The target is a PH domain-containing protein from Desulfocapsaceae, possibly one domain of it: MKIFIGITQNQEEIQRLLTYQGGTKDSLTELGPFLSQEDALLWLNHLKEKIRNLEELSSMENTSKDGGWYGFTFEQI
The starting binder is a nanobody, numbered sequentially along the chain shown: QVQLQESGGGLVQTGGSLRLSCKASGRSISSFIMAWSRQAPGKQREFVASIRPGDGRTYYSGSVKGRFTVSRDNAKETVYLQMNDLKPEDSAVYYCAAYDSSSGFSTLNNMDYWGRGTQVTVSS

In silico complex, binder last:
Amino acid sequence: MKIFIGITQNQEEIQRLLTYQGGTKDSLTELGPFLSQEDALLWLNHLKEKIRNLEELSSMENTSKDGGWYGFTFEQI
Amino acid sequence: QVQLQESGGGLVQTGGSLRLSCKASGRSISSFIMAWSRQAPGKQREFVASIRPGDGRTYYSGSVKGRFTVSRDNAKETVYLQMNDLKPEDSAVYYCAAYDSSSGFSTLNNMDYWGRGTQVTVSS
Repeated sequence: MKIFIGITQNQEEIQRLLTYQGGTKDSLTELGPFLSQEDALLWLNHLKEKIRNLEELSSMENTSKDGGWYGFTFEQI
Repeated sequence: QVQLQESGGGLVQTGGSLRLSCKASGRSISSFIMAWSRQAPGKQREFVASIRPGDGRTYYSGSVKGRFTVSRDNAKETVYLQMNDLKPEDSAVYYCAAYDSSSGFSTLNNMDYWGRGTQVTVSS
């Protein structure tokens, strides 16, 4: 079992990533919007330290340090 | 315990301006992250702007950046949202919220205190 994690300013991207990686829809968790990119990154790094078998999806095109970022996790069985 | 009360909403024409105020009571808000959100009927609550304690850094949603300005006056226990170049899409109930910055990650889902909201209606 592999757990995927990421942040994005585009919530529609989450569904595309879930499908592309073969994640289970019932395992999807979304969080946000964060009040800044910094808060989203702190959340991301906090979970990376706490959870084993975590793989980060690296699709951060950094266009802004502002808010409106969403975090997500899902499982691939 | 913090109580938040928004004011300054109303009806305004497209291209117009409004200034919202959020008065806090109970405890000082000088150490809190303060945020504005909005919700239109049938839509999810949307982040608008936030302002950090201390250095006063501000953050905006992409839809309002360049048009809205958040500020705070700790001596008056008040947060402001200056809204310029208003559009019909800005029509919503605007909510003030507060988050104790020592508590962890700030999202709209984990704010500690919420105001009752003030209606903004932008007519074409």
Every structure and every ranking described here is a computed prediction, and none of the binding has been measured.

The first variant carries T107Y, a change in CDR3, the nanobody's third binding loop. In the starting design, binder Thr107 packs on the target's Leu31, Gly32 and Phe34. The variant ranks worse, so the starting design remains the running best. Tyr107 cannot be placed with confidence in the model, so its new contacts are unknown. A likely reason is size: a bulky aromatic ring may not fit where a small threonine sat.

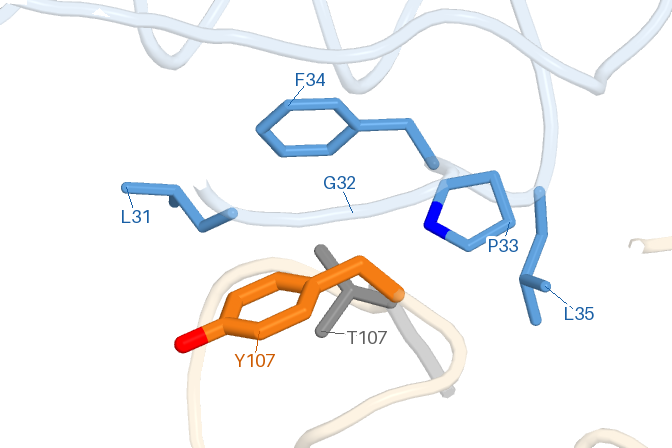
Close-up of T107Y, with the old side chain gray, the new one orange and the target's Leu31, Gly32, Pro33, Phe34 and Leu35 blue. Dashes in these pictures mark polar contacts in a single prediction; some don't hold up in repeat predictions, and the text doesn't count them.

Y99R is also in CDR3, but at a position where the binder's Tyr99 has no steady contact with the target. This variant ranks far better and becomes the running best. Arg99 makes no steady contact either. Nearby, binder Phe105 now packs on target Leu31, and the bond from binder Ser106 to target Asp39 comes from its backbone instead of its side chain. These small shifts hardly explain so large a gain. The target carries more acidic than basic residues, so a positive charge may help at a distance, but that is only an inference.

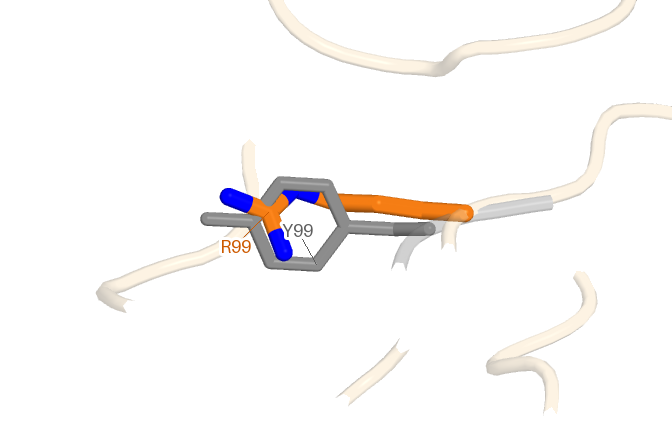
Close-up of Y99R, where no target residue is close enough to be drawn.

Next comes L108F, again in CDR3. Binder Leu108 shares a backbone-to-backbone hydrogen bond with target Pro33, and its side chain packs on Pro33 and Leu35. With phenylalanine there the design ranks far worse, and the running best keeps its leucine. The model gives Phe108 no trustworthy position, so what replaces the old contacts cannot be read. Both side chains are greasy, which suggests that the larger, rigid ring is the problem, not a loss of hydrophobic character.

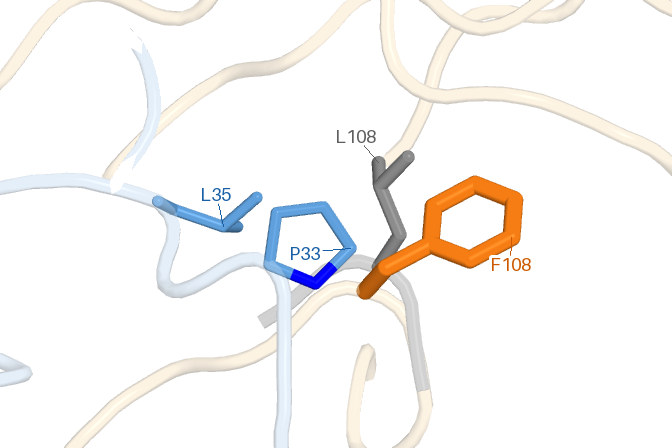
Close-up of L108F beside the target's Pro33 and Leu35.

The next variant joins two CDR3 changes, R99K/S106I. Binder Arg99 has no steady target contact. Binder Ser106 pairs backbone to backbone with target Leu35, packs on it, and makes a backbone hydrogen bond to Asp39. Together the changes rank far worse and are dropped. Lys99 still touches nothing steadily. Ile106 keeps the pairing with Leu35 and packs on both Leu35 and Asp39, but the backbone bond to Asp39 is gone. Binder Arg52 gains a salt bridge with Asp39, while binder Ala35, Phe47 and Tyr59 lose contacts with target Leu35, Gly67 and Asp66 respectively. A greasy isoleucine beside an acidic aspartate is a plausible weakness, but the pair does not show which change does the harm.

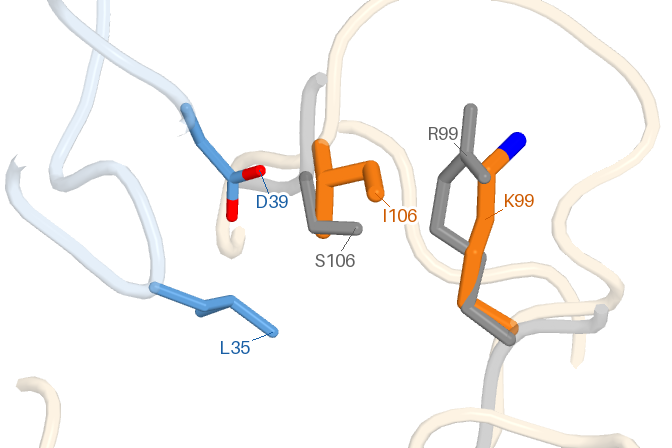
Close-up of S106I and R99K, with the target's Leu35 and Asp39 drawn.

F105W swaps one CDR3 aromatic for a larger one. In the running best, binder Phe105 packs on target Leu31, Phe34, Asp39 and Trp43. The tryptophan variant ranks better and becomes the running best. Trp105 packs on Phe34, Asp39, Leu42, Trp43 and His46, giving up Leu31 but reaching further along the target's helix. The wider aromatic surface probably suits this largely hydrophobic and aromatic patch.

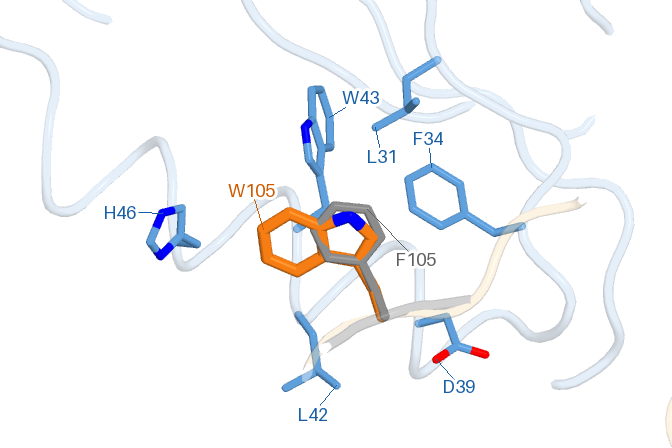
Close-up of F105W against the target's Leu31, Phe34, Asp39, Leu42, Trp43 and His46.

S31T is a modest change in CDR1, the first binding loop, where binder Ser31 has no steady contact with the target. The variant ranks level with the running best, which is left unchanged. Thr31 makes no steady contact either. Adding one methyl group away from the interface would be expected to matter little.

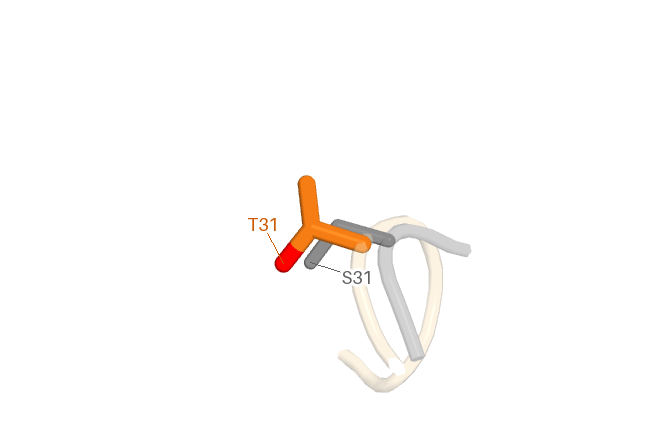
Close-up of S31T, with no target residue near enough to be drawn.

T107I returns to the CDR3 threonine, which in the running best packs on target Leu31, Gly32, Pro33 and Phe34. Isoleucine there ranks far worse, and Thr107 stays. Ile107 has no confident placement, so its contacts cannot be judged. Isoleucine is both larger than threonine and without its hydroxyl; either difference could be at fault, and this variant cannot separate them.

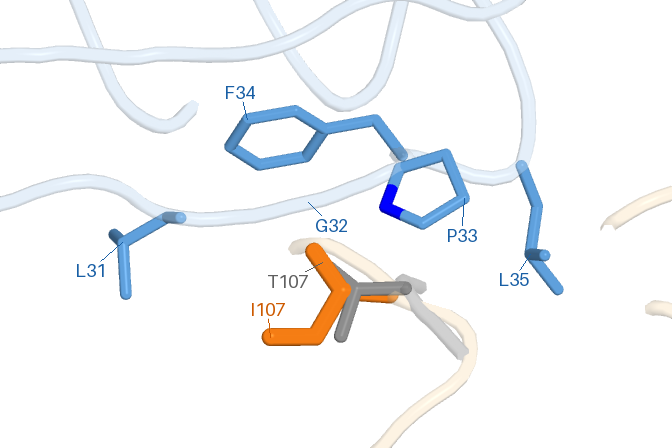
Close-up of T107I near the target's Leu31, Gly32, Pro33, Phe34 and Leu35.

A35G/Y59W pairs a change at the end of CDR1 with one in CDR2, the second binding loop. Binder Ala35 packs on target Leu35, and binder Tyr59 packs on target Ser36, Lys65 and Asp66. The double variant ranks far worse and is not carried forward. Neither Gly35 nor Trp59 is placed confidently. Glycine offers less surface to Leu35, and tryptophan is bulkier than tyrosine and lacks its hydroxyl, so either change could contribute. Their shares remain unknown.

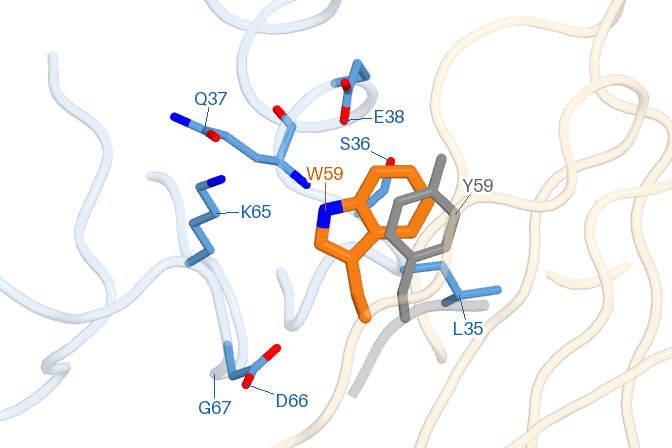
Close-up of Y59W, with the target's Leu35, Ser36, Gln37, Glu38, Lys65, Asp66 and Gly67 drawn.

With I33M, attention moves to CDR1, where binder Ile33 only just reaches target Leu35. The variant ranks about the same, and the running best keeps isoleucine. Met33 does pack on Leu35. Elsewhere, binder Tyr59 gains packing and a hydrogen bond with target Glu38 but stops packing on target Lys65. The longer, flexible methionine probably reaches Leu35 more easily, yet the extra contact brings no predicted advantage.

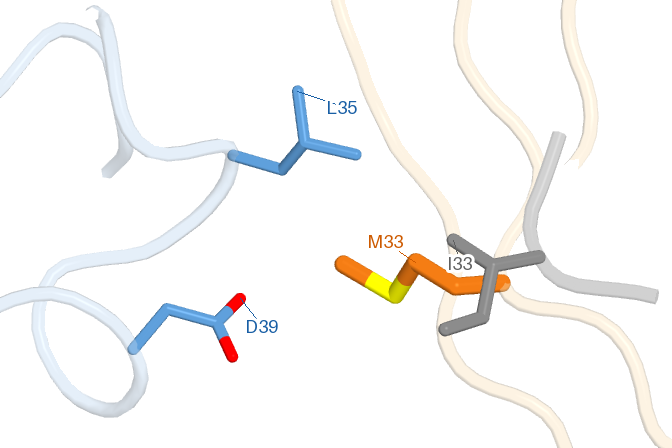
Close-up of I33M, showing the target's Leu35 and Asp39.

W105T tests the CDR3 tryptophan that packs on target Phe34, Asp39, Leu42, Trp43 and His46. Threonine ranks far worse, so Trp105 is retained. Thr105 still packs on Phe34, Asp39, Leu42 and Trp43, but not on His46, and binder Ser106 loses its backbone hydrogen bond to Asp39. Although the list of neighbors is similar, a small, partly polar side chain offers much less surface than an aromatic one, which is the likely reason for the drop.

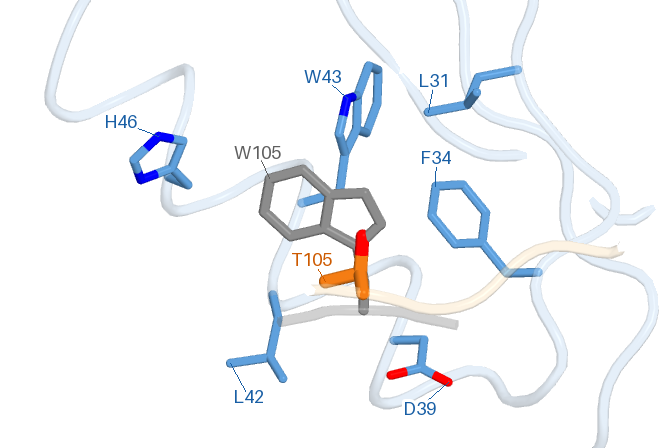
Close-up of W105T, with the target's Leu31, Phe34, Asp39, Leu42, Trp43 and His46 drawn.

S31T/D55S brings back the CDR1 threonine and adds a CDR2 change. Neither binder Ser31 nor binder Asp55 has a steady target contact. The result is no real difference in rank, and neither change is adopted. Thr31 and Ser55 are equally free of steady contacts. Removing the negative charge of Asp55 has no visible effect in this combination, which fits a position away from the interface.

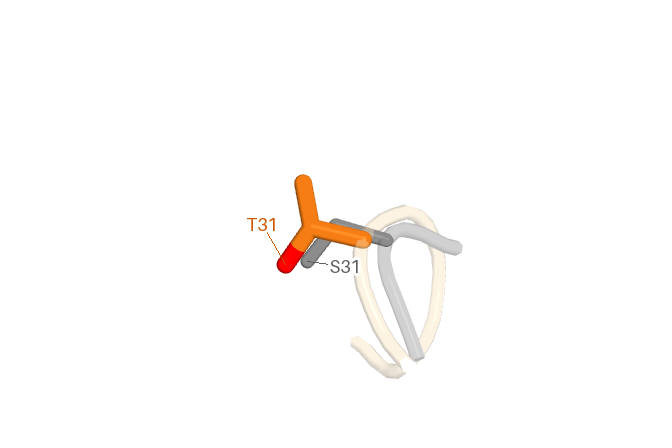
Close-up of S31T as it appears in the S31T/D55S variant, with no target residue near enough to be drawn.

G104I/S106L alters two CDR3 positions. Binder Gly104 makes only marginal contact with target Asp39 and Leu42. Binder Ser106 has its backbone pairing and packing with Leu35, plus the backbone hydrogen bond to Asp39. The variant ranks far worse, and both original residues stay. Ile104 makes the same slight contacts as glycine. Leu106 keeps all of serine's interactions and also packs on Asp39. Further away, binder Phe47 loses target Gly67, and binder Tyr59 loses target Lys65 and Asp66. The added greasy bulk may disturb how the binder settles, but the two changes cannot be told apart.

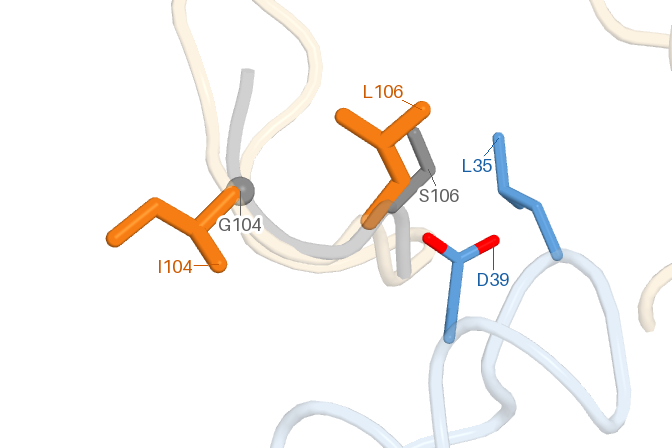
Close-up of S106L and G104I beside the target's Leu35 and Asp39.

S50A/L108E combines CDR2 and CDR3. Binder Ser50 packs on target Leu35 and its side chain hydrogen-bonds to that residue's backbone; binder Leu108 pairs with the backbone of Pro33 and packs on Pro33 and Leu35. This variant ranks far worse, leaving the running best as it was. Ala50 still packs on Leu35 but loses the hydrogen bond. Glu108 keeps the backbone pairing and the packing on Pro33 but not on Leu35. Binder Ile33 gains packing on Leu35, while binder Tyr59 loses Lys65 and binder Tyr60 loses its backbone bond to Asp66. A charged glutamate is a poor match for a hydrophobic spot, though the lost serine bond may also count.

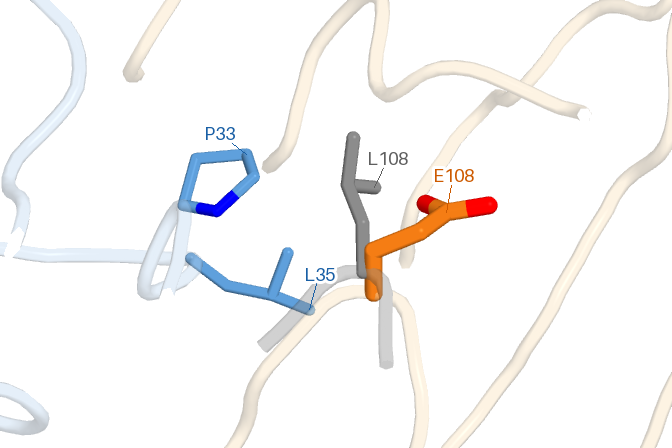
Close-up of L108E, with the target's Pro33 and Leu35 drawn.

S106E changes the CDR3 serine alone. In the running best, Ser106 pairs with the backbone of target Leu35, packs on Leu35 and makes a backbone hydrogen bond to Asp39. Glutamate ranks far worse, and serine stays. Glu106 preserves all of those interactions and adds packing on Asp39; the only listed loss is between binder Tyr59 and target Lys65. The probable trouble is charge, since the change sets a negative side chain against the negative Asp39.

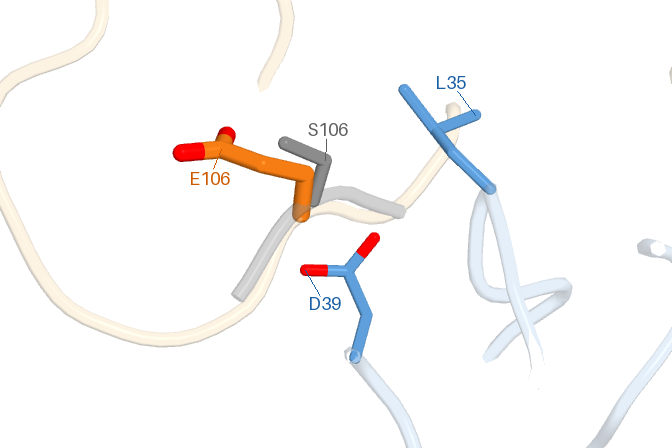
Close-up of S106E, with the target's Leu35 and Asp39 drawn.

N109S shortens a polar CDR3 side chain. Binder Asn109 hydrogen-bonds through its side chain to the backbone of target Gly32. The variant and the running best rank about equally, so asparagine is kept. Ser109 makes only slight contact with Gly32, and the hydrogen bond disappears. That the rank holds suggests this bond contributes little to the predicted binding.

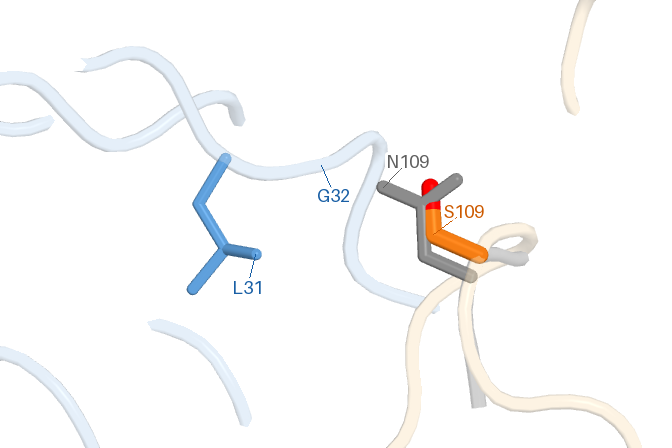
Close-up of N109S near the target's Leu31 and Gly32.

P53W/D55S changes two CDR2 residues, and neither binder Pro53 nor binder Asp55 has a steady target contact. The pair ranks better and becomes the running best. Trp53 and Ser55 do not touch the target steadily either. Instead, binder Ile33 now packs on target Leu35, and binder Arg52 hydrogen-bonds to Ser36, while binder Arg57 sits near the like-charged target Lys65. The new contacts may help, but how the changes produce them is unclear. D55S had no visible effect alongside S31T, which points toward Trp53 without proving it, as P53W is never tried alone.

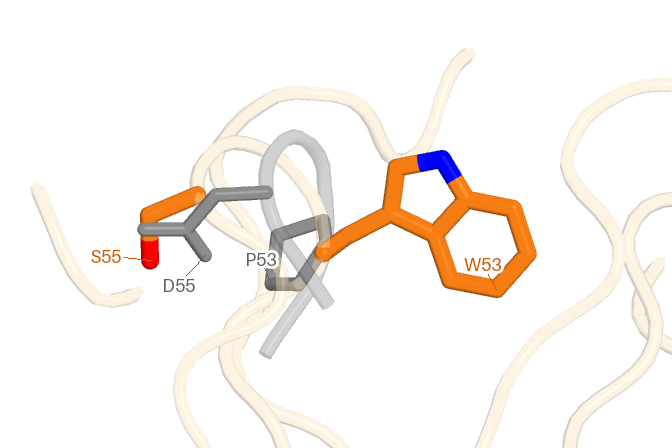
Close-up of P53W and D55S, where no target residue is close enough to be drawn.

L108F is now tried again, this time in the updated running best. Leu108 has the same role as before: backbone pairing with target Pro33 and packing on Pro33 and Leu35. The variant once more ranks far worse, and leucine remains. Phe108 again lacks a confident position. The repeat supports the earlier inference that this site has little room for an aromatic ring.

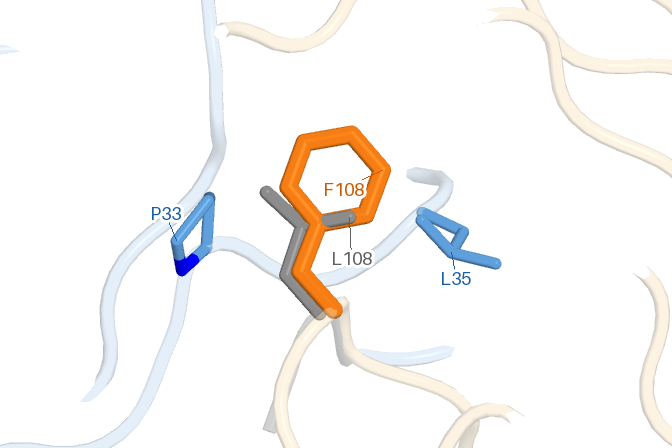
Close-up of L108F in the updated design, with the target's Pro33 and Leu35 drawn.

Y59K replaces the CDR2 tyrosine, which packs on target Ser36, Glu38, Lys65 and Asp66 and hydrogen-bonds to Glu38. Lysine ranks far worse and is rejected. Lys59 makes only faint contact with Leu35 and Ser36, although the close approach of binder Arg57 to target Lys65 is relieved. Despite acidic neighbors, a positive charge apparently does not make up for the lost aromatic surface.

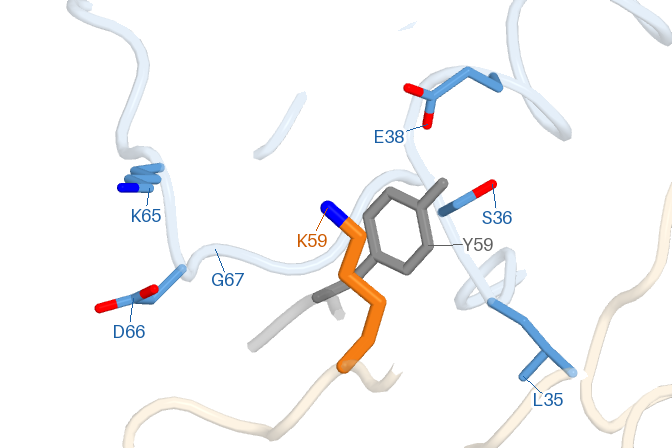
Close-up of Y59K, with the target's Leu35, Ser36, Glu38, Lys65, Asp66 and Gly67 drawn.

T107V puts a side chain of nearly the same size as threonine at the CDR3 position that packs on target Gly32, Pro33 and Phe34. The variant ranks worse, and Thr107 is kept. Val107 holds those three contacts and adds Leu31, while binder Asn109 loses its hydrogen bond to Gly32. That loss was harmless in N109S, so it is a weak explanation here. The missing hydroxyl of threonine may matter, though no hydrogen bond is seen for it.

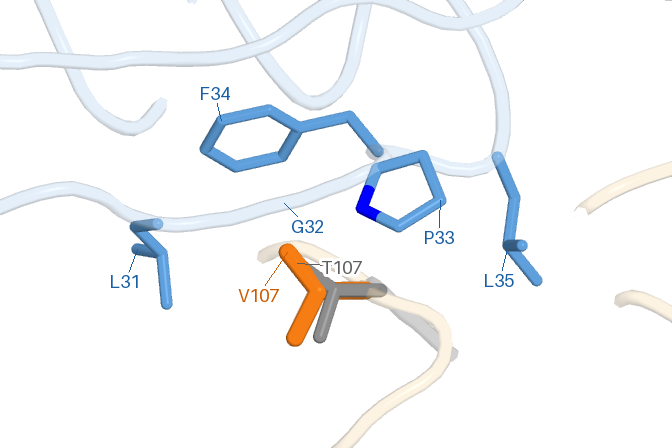
Close-up of T107V beside the target's Leu31, Gly32, Pro33, Phe34 and Leu35.

The overall best is the design carrying Y99R, F105W and P53W/D55S, which ranks far better than the start: QVQLQESGGGLVQTGGSLRLSCKASGRSISSFIMAWSRQAPGKQREFVASIRWGSGRTYYSGSVKGRFTVSRDNAKETVYLQMNDLKPEDSAVYYCAARDSSSGWSTLNNMDYWGRGTQVTVSS

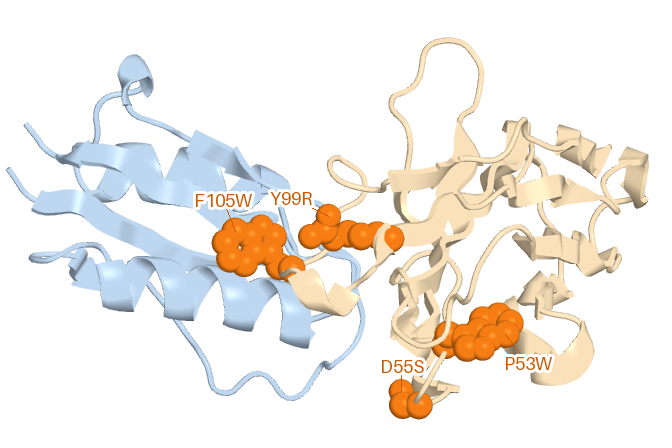
The whole final complex, with the target pale blue, the binder pale orange and the side chains that differ from the start shown as orange spheres.

The predictions favor a binder whose CDR3 lies along target residues 31 to 35 and reaches the helix from Asp39 to His46. Position 105 wants a large aromatic: tryptophan ranks above phenylalanine, and threonine falls far behind. Position 108 wants leucine, whose side chain meets Pro33 and Leu35; phenylalanine fails twice, and glutamate fails in company with S50A. Position 107 favors threonine over tyrosine, isoleucine and valine, so both small size and some polarity seem useful.

At position 106, serine is the safe choice. Glutamate alone is strongly unfavorable beside Asp39, and isoleucine and leucine fail only in pairs, so the case against them is less certain. In CDR2, Tyr59 should stay aromatic with its hydroxyl: lysine does badly, and tryptophan does too, though only alongside A35G. Ser50 and Ala35 are reasonable to keep, but their own worth has not been isolated.

Positions 31, 33 and 109 tolerate the modest swaps tried. Away from direct contact, Arg99 brings a large predicted gain and the P53W/D55S pair a further one, for reasons the contacts do not settle. Arg52, Arg57 and the binder's own Lys65 lie near acidic target residues, but none has been varied, so their importance is still open. What to avoid is clearer: extra bulk at 107 or 108, negative charge at 106, and loss of the aromatic side chains at 59 and 105.